Mutating a nanobody against UPF0250 protein CMP96_02780

The target was the UPF0250 protein CMP96_02780 from Gammaproteobacteria: MQQPPTIEFPCEYPIKVIGIASTEFRQSVVRILKSFDERLSDQAIAVQPSAKGNYESIKVTLTATSESMLVKLFAELKTLPDLKMVL

The starting nanobody, numbered sequentially along its chain, was: QVQLVESGGGLVQPGGSLRLSCAASGSISSNTARGWYRQAPGKQRELVAHILRDGLTEYADSVKGRFTISRDNAKNTVYLQMNSLKPEDTAVYYCNEGDPGSAGLPRIRGDGGGSWGQGTQVTVSS

This is the structural model for those sequences.
Amino acid sequence: MQQPPTIEFPCEYPIKVIGIASTEFRQSVVRILKSFDERLSDQAIAVQPSAKGNYESIKVTLTATSESMLVKLFAELKTLPDLKMVL
Amino acid sequence: QVQLVESGGGLVQPGGSLRLSCAASGSISSNTARGWYRQAPGKQRELVAHILRDGLTEYADSVKGRFTISRDNAKNTVYLQMNSLKPEDTAVYYCNEGDPGSAGLPRIRGDGGGSWGQGTQVTVSS
């Protein structure tokens, strides 16, 4: 397995969160994302429904300050019952 | 413990096609995703395509419309059909079985957890 180059922090991290489309899911994701990047505004967060409307994608570029920040962010997002994938 | 074996890589001219296969054996969790990542020399490992057990698929923007992920449950195999290949698609392609909630980790840590194949080289060059 090839080893990647070392990531320099802070860096921009484009994150995509996919789950079952609902207002509750979306609000929970946005709350968690803002808790990890206090500079995020609602205007910076893009929400795109799936073709059938069953899922939605929530996209934002975070300022990632460390690997541990991202690991903790993924762990918190995984607590959401409607979560399907975090990229 | 799942074991993953990739096949189907090779050298192809721009515009060509390849089909990658990833056969899995051993214990497979019901709450995992199967997918393909790729890593070009000197670059981070990036997601190419994922498929969940319920059929949900996700693709990197750079491959949408050109690549198709599919699975054959009877053979426990996941496929990546790669059409309209470009030099930028040149990389080692790895299949993965892992936690869909952490599918972004390989971009950060290299392996990021889960089970990985050994990789198959895809080279798109004149």

Every structure and binding outcome described here was computed, and none was measured.

1. The first trial changed glycine 101 to proline, serine 102 to leucine and isoleucine 108 to leucine in the binder's CDR3. Gly101 had grazed the target, Ser102 had hydrogen-bonded to target Lys78, and Ile108 had nestled among target Ile7, Tyr13, Glu67, Leu70 and Phe74. Prediction placed the variant far below the starting design, which remained the current lead. No reliable pose emerged to show which mutation was responsible.

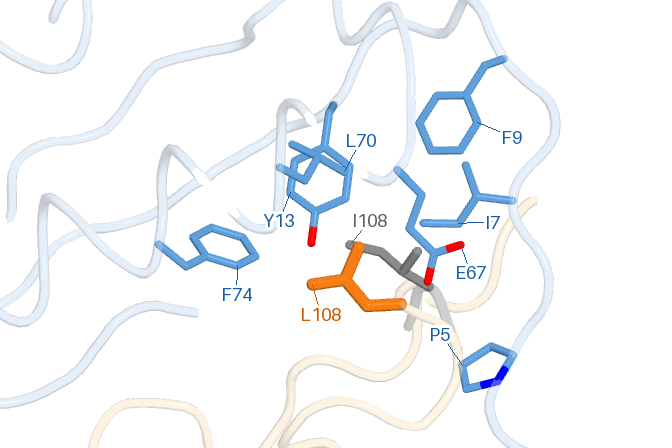
Isoleucine 108 to leucine, with the old side chain gray, the new one orange, and target residues including Tyr13, Leu70 and Phe74 blue. In every panel, a dashed line is a polar contact in that particular model; the text counts only contacts that most of the models share.

2. In CDR3, glycine 101 went to asparagine, serine 102 to tyrosine and alanine 103 to proline. The first two had lain by target Lys78, while Ala103 had paired backbones with target Val86. Interaction was predicted to be strongly disfavoured. The pose was uncertain, but proline lacks an amide hydrogen and may have disrupted that pairing.

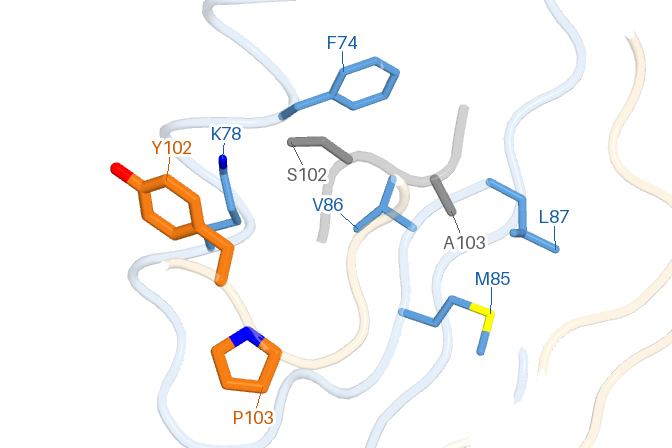
Serine 102 to tyrosine and alanine 103 to proline, overlaid on the earlier pose beside target Phe74, Lys78 and Val86.

3. Leucine 52 to valine in CDR2 accompanied aspartate 111 to glutamate in CDR3. Leu52 had touched target Lys84 and Met85, and Asp111 target Met1. Here the mutations lowered predicted binding. The shorter valine reached only Met85, Glu111 merely brushed target Gln3, and several framework contacts with the target's N-terminus disappeared. Lost packing at either site could have been responsible.

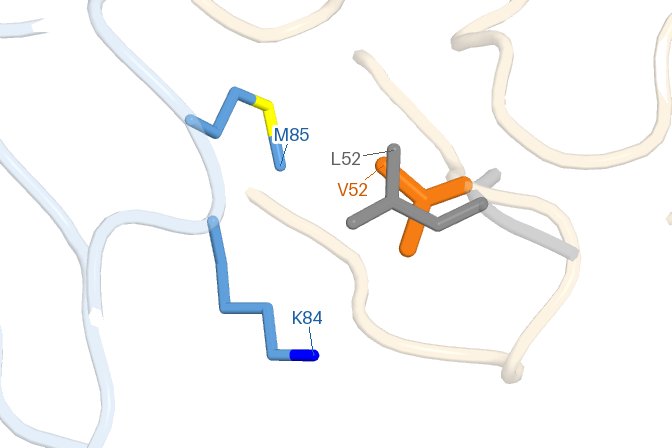
Leucine 52 to valine beside target Lys84 and Met85.

4. Leucine 56 to tyrosine in CDR2 was paired with arginine 107 to proline in CDR3. Leu56 had rested on target Tyr55 and Lys84, while Arg107 had lain against target Tyr13 and hydrogen-bonded to the Pro14 backbone. This binder was predicted to grip worse. Its placement was unreliable, although proline could not have supplied arginine's side-chain hydrogen bond.

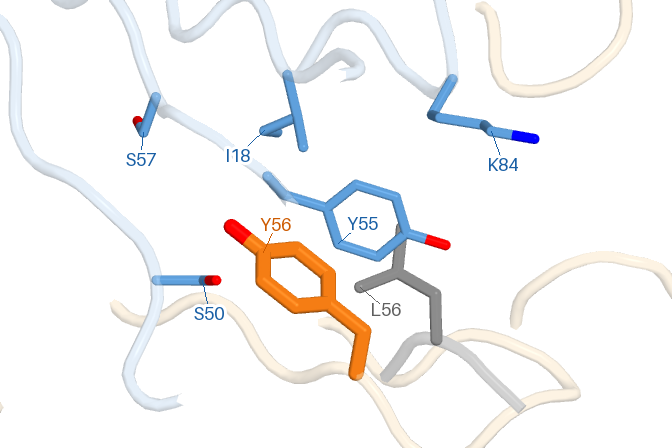
Leucine 56 to tyrosine near target Ile18, Tyr55 and Lys84.

5. This trial changed glutamate 58 to aspartate in CDR2, with glycine 101 to proline and glycine 113 to tyrosine in CDR3. Glu58 had formed a salt bridge with target Lys16 and touched Ile18 and Met85, while the glycines had made little or no contact. The modelled hold tightened, and the variant became the current lead. Asp58 kept the bridge and met target Ile18 and Leu87, Pro101 pressed against target Lys78 and Leu83, and Tyr113 hydrogen-bonded to target Glu67. Together these apparently outweighed losses such as binder Ser102's hydrogen bond.

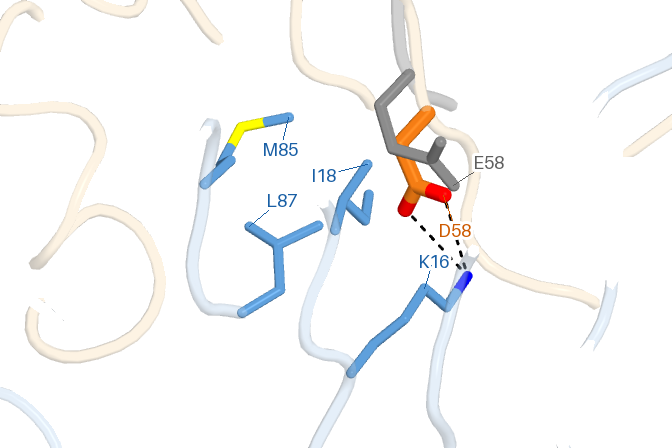
Glutamate 58 to aspartate among target Lys16, Ile18, Met85 and Leu87.

6. CDR3 next received proline 100 to alanine and serine 102 to leucine. Pro100 had shared a backbone hydrogen bond with target Val86, and Ser102 had only skimmed target Phe74 and Val86. Computation placed the variant above the current lead, which it replaced. Ala100 preserved the bond, and Leu102 covered Phe74, plausibly burying more hydrophobic surface. With Pro101 and Leu102 both accepted, suspicion for trial 1 fell on Leu108, though the backgrounds differed.

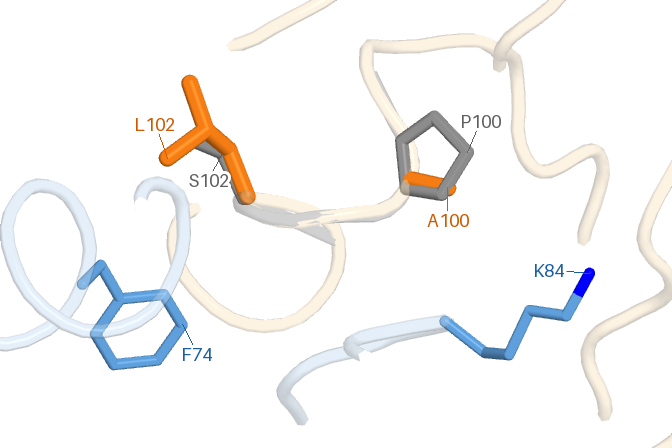
Proline 100 to alanine and serine 102 to leucine, with target Phe74 and Lys84.

7. Alanine 103 to glycine altered a CDR3 residue that had touched target Met85 and bonded to the Val86 backbone. Interaction was predicted to be heavily disfavoured, and no dependable pose was found. Removing the methyl group probably cost packing and made the paired backbone too flexible.

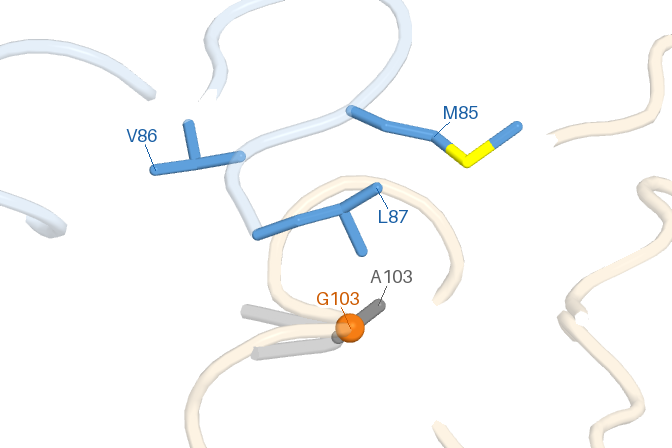
Alanine 103 to glycine beside target Met85, Val86 and Leu87.

8. Leucine 56 to histidine replaced the CDR2 side chain lying against target Tyr55 and Lys84. Here one mutation sharply lowered predicted binding. The complex could not be modelled with confidence, but a polar ring probably suited this patch less than an aliphatic chain, consistent with the tyrosine in trial 4.

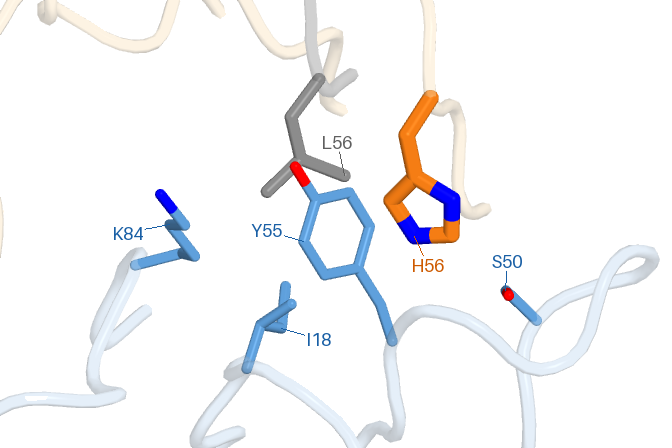
Leucine 56 to histidine near target Ile18, Tyr55 and Lys84.

9. The next CDR3 mutations were glycine 98 to glutamine, proline 101 to alanine and tyrosine 113 to alanine. Gly98 had lacked a steady partner, Pro101 had touched target Lys78 and Leu83, and Tyr113 had bonded to target Glu67. This binder was predicted to grip better and became the current lead. Of the new residues only Ala101 touched the target, at Lys78, while binder Ile108 picked up contact with target Tyr13 and Phe74. The mutated residues' own contacts did not explain the gain, which may have come from loop shape.

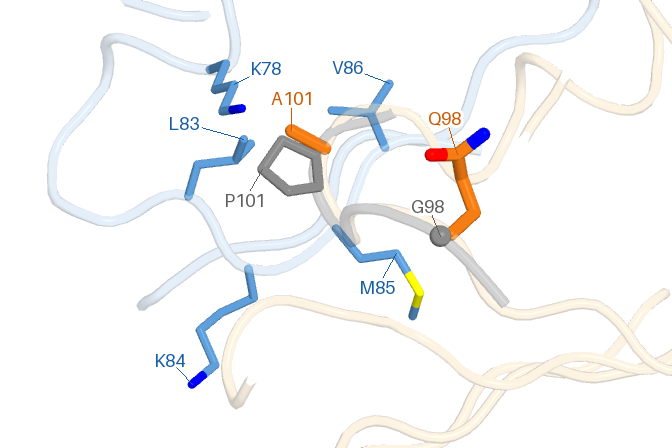
Proline 101 to alanine and glycine 98 to glutamine, with target Lys78 and Leu83 through Val86.

10. Leucine 52 to phenylalanine in CDR2 joined leucine 105 to isoleucine and arginine 107 to tryptophan in CDR3. On the target, Leu52 had met Lys84 and Met85, Leu105 had met Phe74, and Arg107 had hydrogen-bonded to Tyr13 and Pro14. The computed hold loosened greatly. No trustworthy pose resulted, leaving added bulk and lost hydrogen bonds as possible causes.

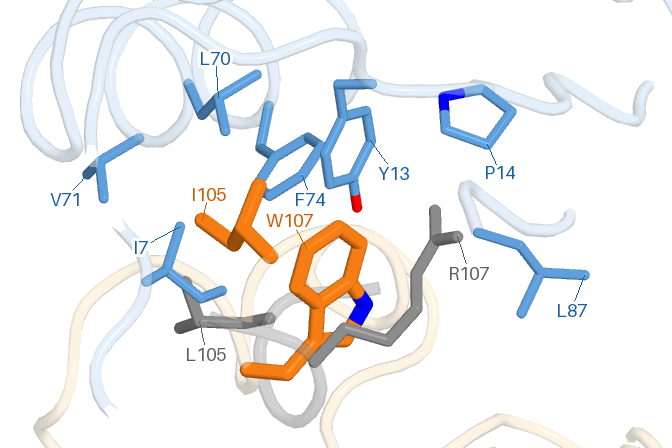
Arginine 107 to tryptophan and leucine 105 to isoleucine, overlaid on the earlier pose near target Tyr13, Pro14 and Phe74.

11. Histidine 50 to valine and aspartate 58 to tryptophan in CDR2 came with glycine 110 to phenylalanine in CDR3. His50 had touched target Met85 and Leu87, Asp58 had paired with target Lys16, and Gly110 had grazed target Pro4. Prediction placed the variant far below the current lead. Val50 kept only Met85 and Trp58 only Leu87, and binder Ile108 lost target Glu67 and Phe74. Phe110 reached target Gln3 and Pro4, apparently too little to replace the salt bridge and packing.

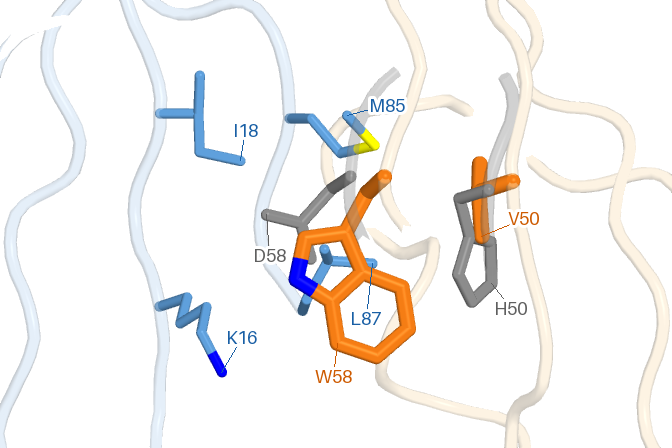
Aspartate 58 to tryptophan and histidine 50 to valine, with target Lys16, Met85 and Leu87.

12. In CDR3, alanine 103 went to methionine, arginine 109 to histidine and glycine 110 to valine. Ala103 had engaged target Met85 and Val86, Arg109 had formed a salt bridge with target Glu67, and Gly110 had brushed target Pro4. Interaction was predicted to be disfavoured. Met103 kept its backbone bond and added target Leu87, but His109 and Val110 made no lasting contact, and binder His50 and Leu102 lost their packing. The missing bridge or crowding by methionine may have been responsible.

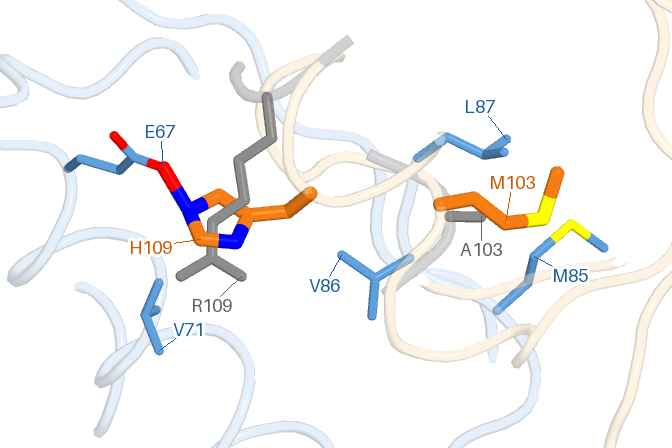
Alanine 103 to methionine and arginine 109 to histidine, with target Glu67, Met85 and Leu87.

13. Aspartate 54 to tryptophan in CDR2 accompanied alanine 100 to glycine and arginine 107 to histidine in CDR3. Asp54 had formed a salt bridge with target Lys84, Ala100 had bonded to target Val86, and Arg107 to target Tyr13 and Pro14. Here the mutations greatly lowered predicted binding. The pose was unresolved, but each could have weakened a polar anchor.

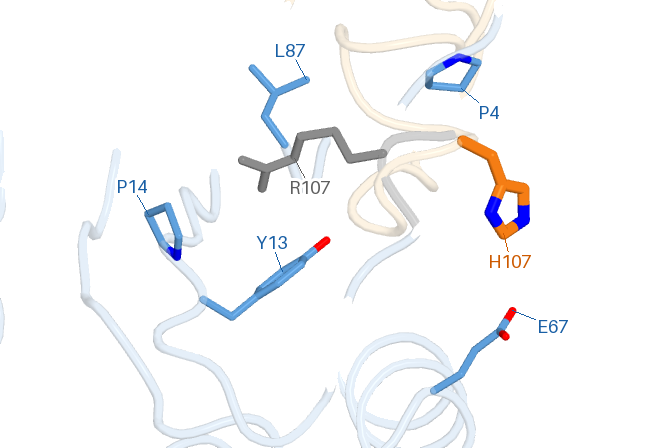
Arginine 107 to histidine near target Tyr13, Pro14 and Leu87.

14. This trial changed alanine 103 to phenylalanine, arginine 107 to glycine and glycine 110 to serine. These CDR3 residues had lain by target Met85, Tyr13 and Pro4, respectively. The binder was predicted to grip far worse and had no convincing placement. A large ring may have crowded the backbone pairing, while glycine offered nothing in place of arginine's side chain.

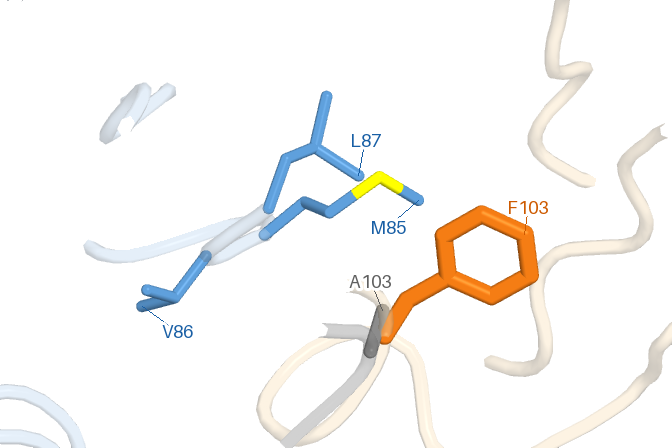
Alanine 103 to phenylalanine beside target Met85, Val86 and Leu87.

15. Alanine 100 to leucine was combined with isoleucine 108 to valine in CDR3. Ala100 had bonded to target Val86, and Ile108 had spanned the largely hydrophobic patch between target Ile7 and Phe74. The modelled hold loosened. Leu100 kept the bond and added target Lys84, whereas Val108 gained target Phe9 but lost Ile7 and Phe74. Valine probably filled the patch less well, though it was not tested alone.

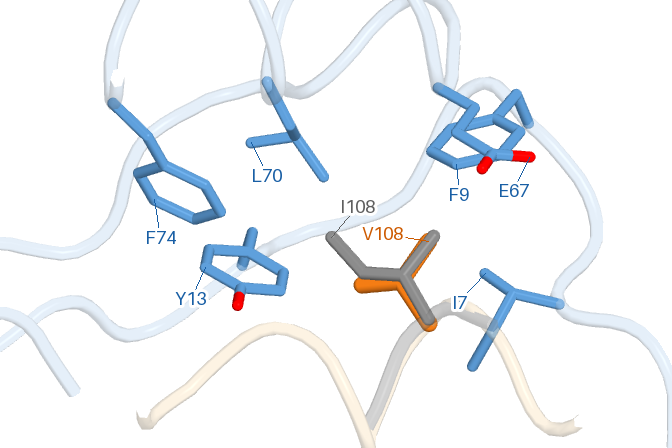
Isoleucine 108 to valine among target Ile7, Phe9, Tyr13 and Phe74.

16. Aspartate 58 to isoleucine in CDR2 joined arginine 107 to glycine and arginine 109 to histidine in CDR3. The old residues had made polar bonds with target Lys16, Tyr13 and Glu67, respectively. Computation placed the variant far below the current lead. Ile58 touched target Ile18 and Met85, Gly107 only skimmed target Pro5, and His109 had no steady partner. The lost salt bridges and hydrogen bonds were a likely cause.

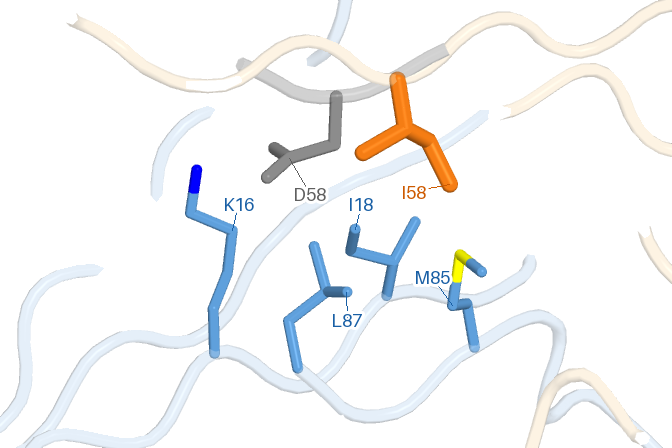
Aspartate 58 to isoleucine near target Lys16, Ile18 and Met85.

17. Aspartate 58 to glutamate in CDR2 came with isoleucine 108 to valine and arginine 109 to leucine in CDR3. Asp58 had paired with target Lys16, Ile108 had reached target Ile7 and Phe74, and Arg109 had paired with target Glu67. Interaction was predicted to be strongly disfavoured. Glu58 kept its bridge, but Val108 again lost Ile7 and Phe74, and Leu109 touched Glu67 without balancing its charge. The CDR3 mutations therefore seemed the likelier cause.

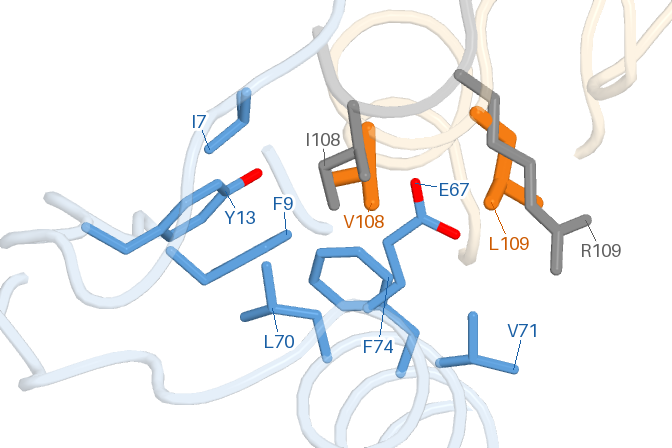
Isoleucine 108 to valine and arginine 109 to leucine, with target Ile7, Glu67 and Phe74.

18. Leucine 102 to tyrosine altered a CDR3 residue resting on target Phe74. Here the mutation raised predicted binding, and the variant became the current lead. Tyr102 stayed on Phe74, while framework Arg45 and Trp116 gained contact with target Met1. Ring against ring probably made the better fit, suggesting that tyrosine had not been the problem in trial 2.

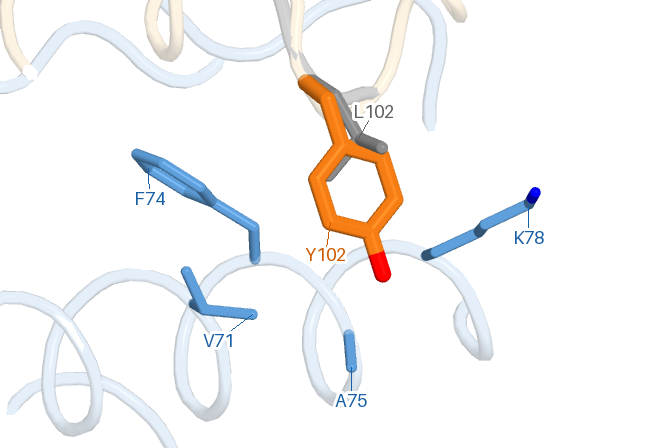
Leucine 102 to tyrosine beside target Val71, Phe74, Ala75 and Lys78.

The best design came from trial 18 and was predicted to bind far better than the start. It carried Asp58, Gln98, Ala100, Ala101, Tyr102 and Ala113: QVQLVESGGGLVQPGGSLRLSCAASGSISSNTARGWYRQAPGKQRELVAHILRDGLTDYADSVKGRFTISRDNAKNTVYLQMNSLKPEDTAVYYCNEQDAAYAGLPRIRGDGAGSWGQGTQVTVSS

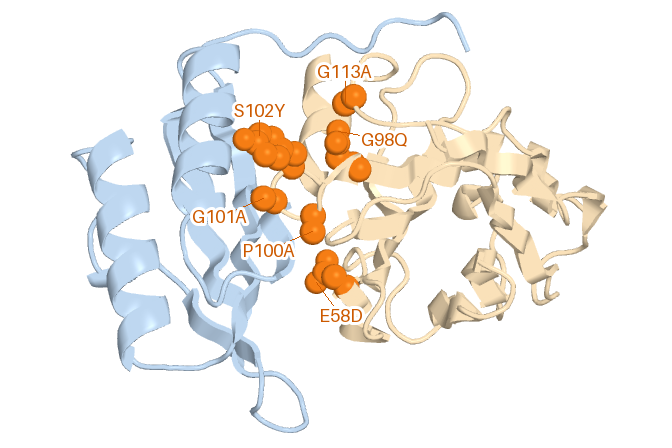
The final complex, with the target pale blue, the binder pale orange and side chains that differ from the start as orange spheres.

The predictions favoured a binder whose residues 100, 103 and 104 paired backbones with target Val86. Alanine suited position 103, where glycine alone was very costly and proline or larger residues appeared only in poorer variants. Target Phe74 was best served by an aromatic residue at 102, alongside binder Leu105 and Ile108. In CDR2, the favoured designs kept His50, Leu52 and especially the aliphatic Leu56 against the target's strands.

Around this core, the predictions favoured acidic residues at 54, 58 and 99 facing target Lys84, Lys16 and Lys78, with Arg107 bonding to target Tyr13 and Pro14, and Arg109 pairing with target Glu67. Alanine sufficed at 101 and 113. The changes to avoid were a polar ring at 56, valine or leucine at 108, and loss of charge at 54, 58, 107 or 109, although among these only histidine at 56 was tested alone.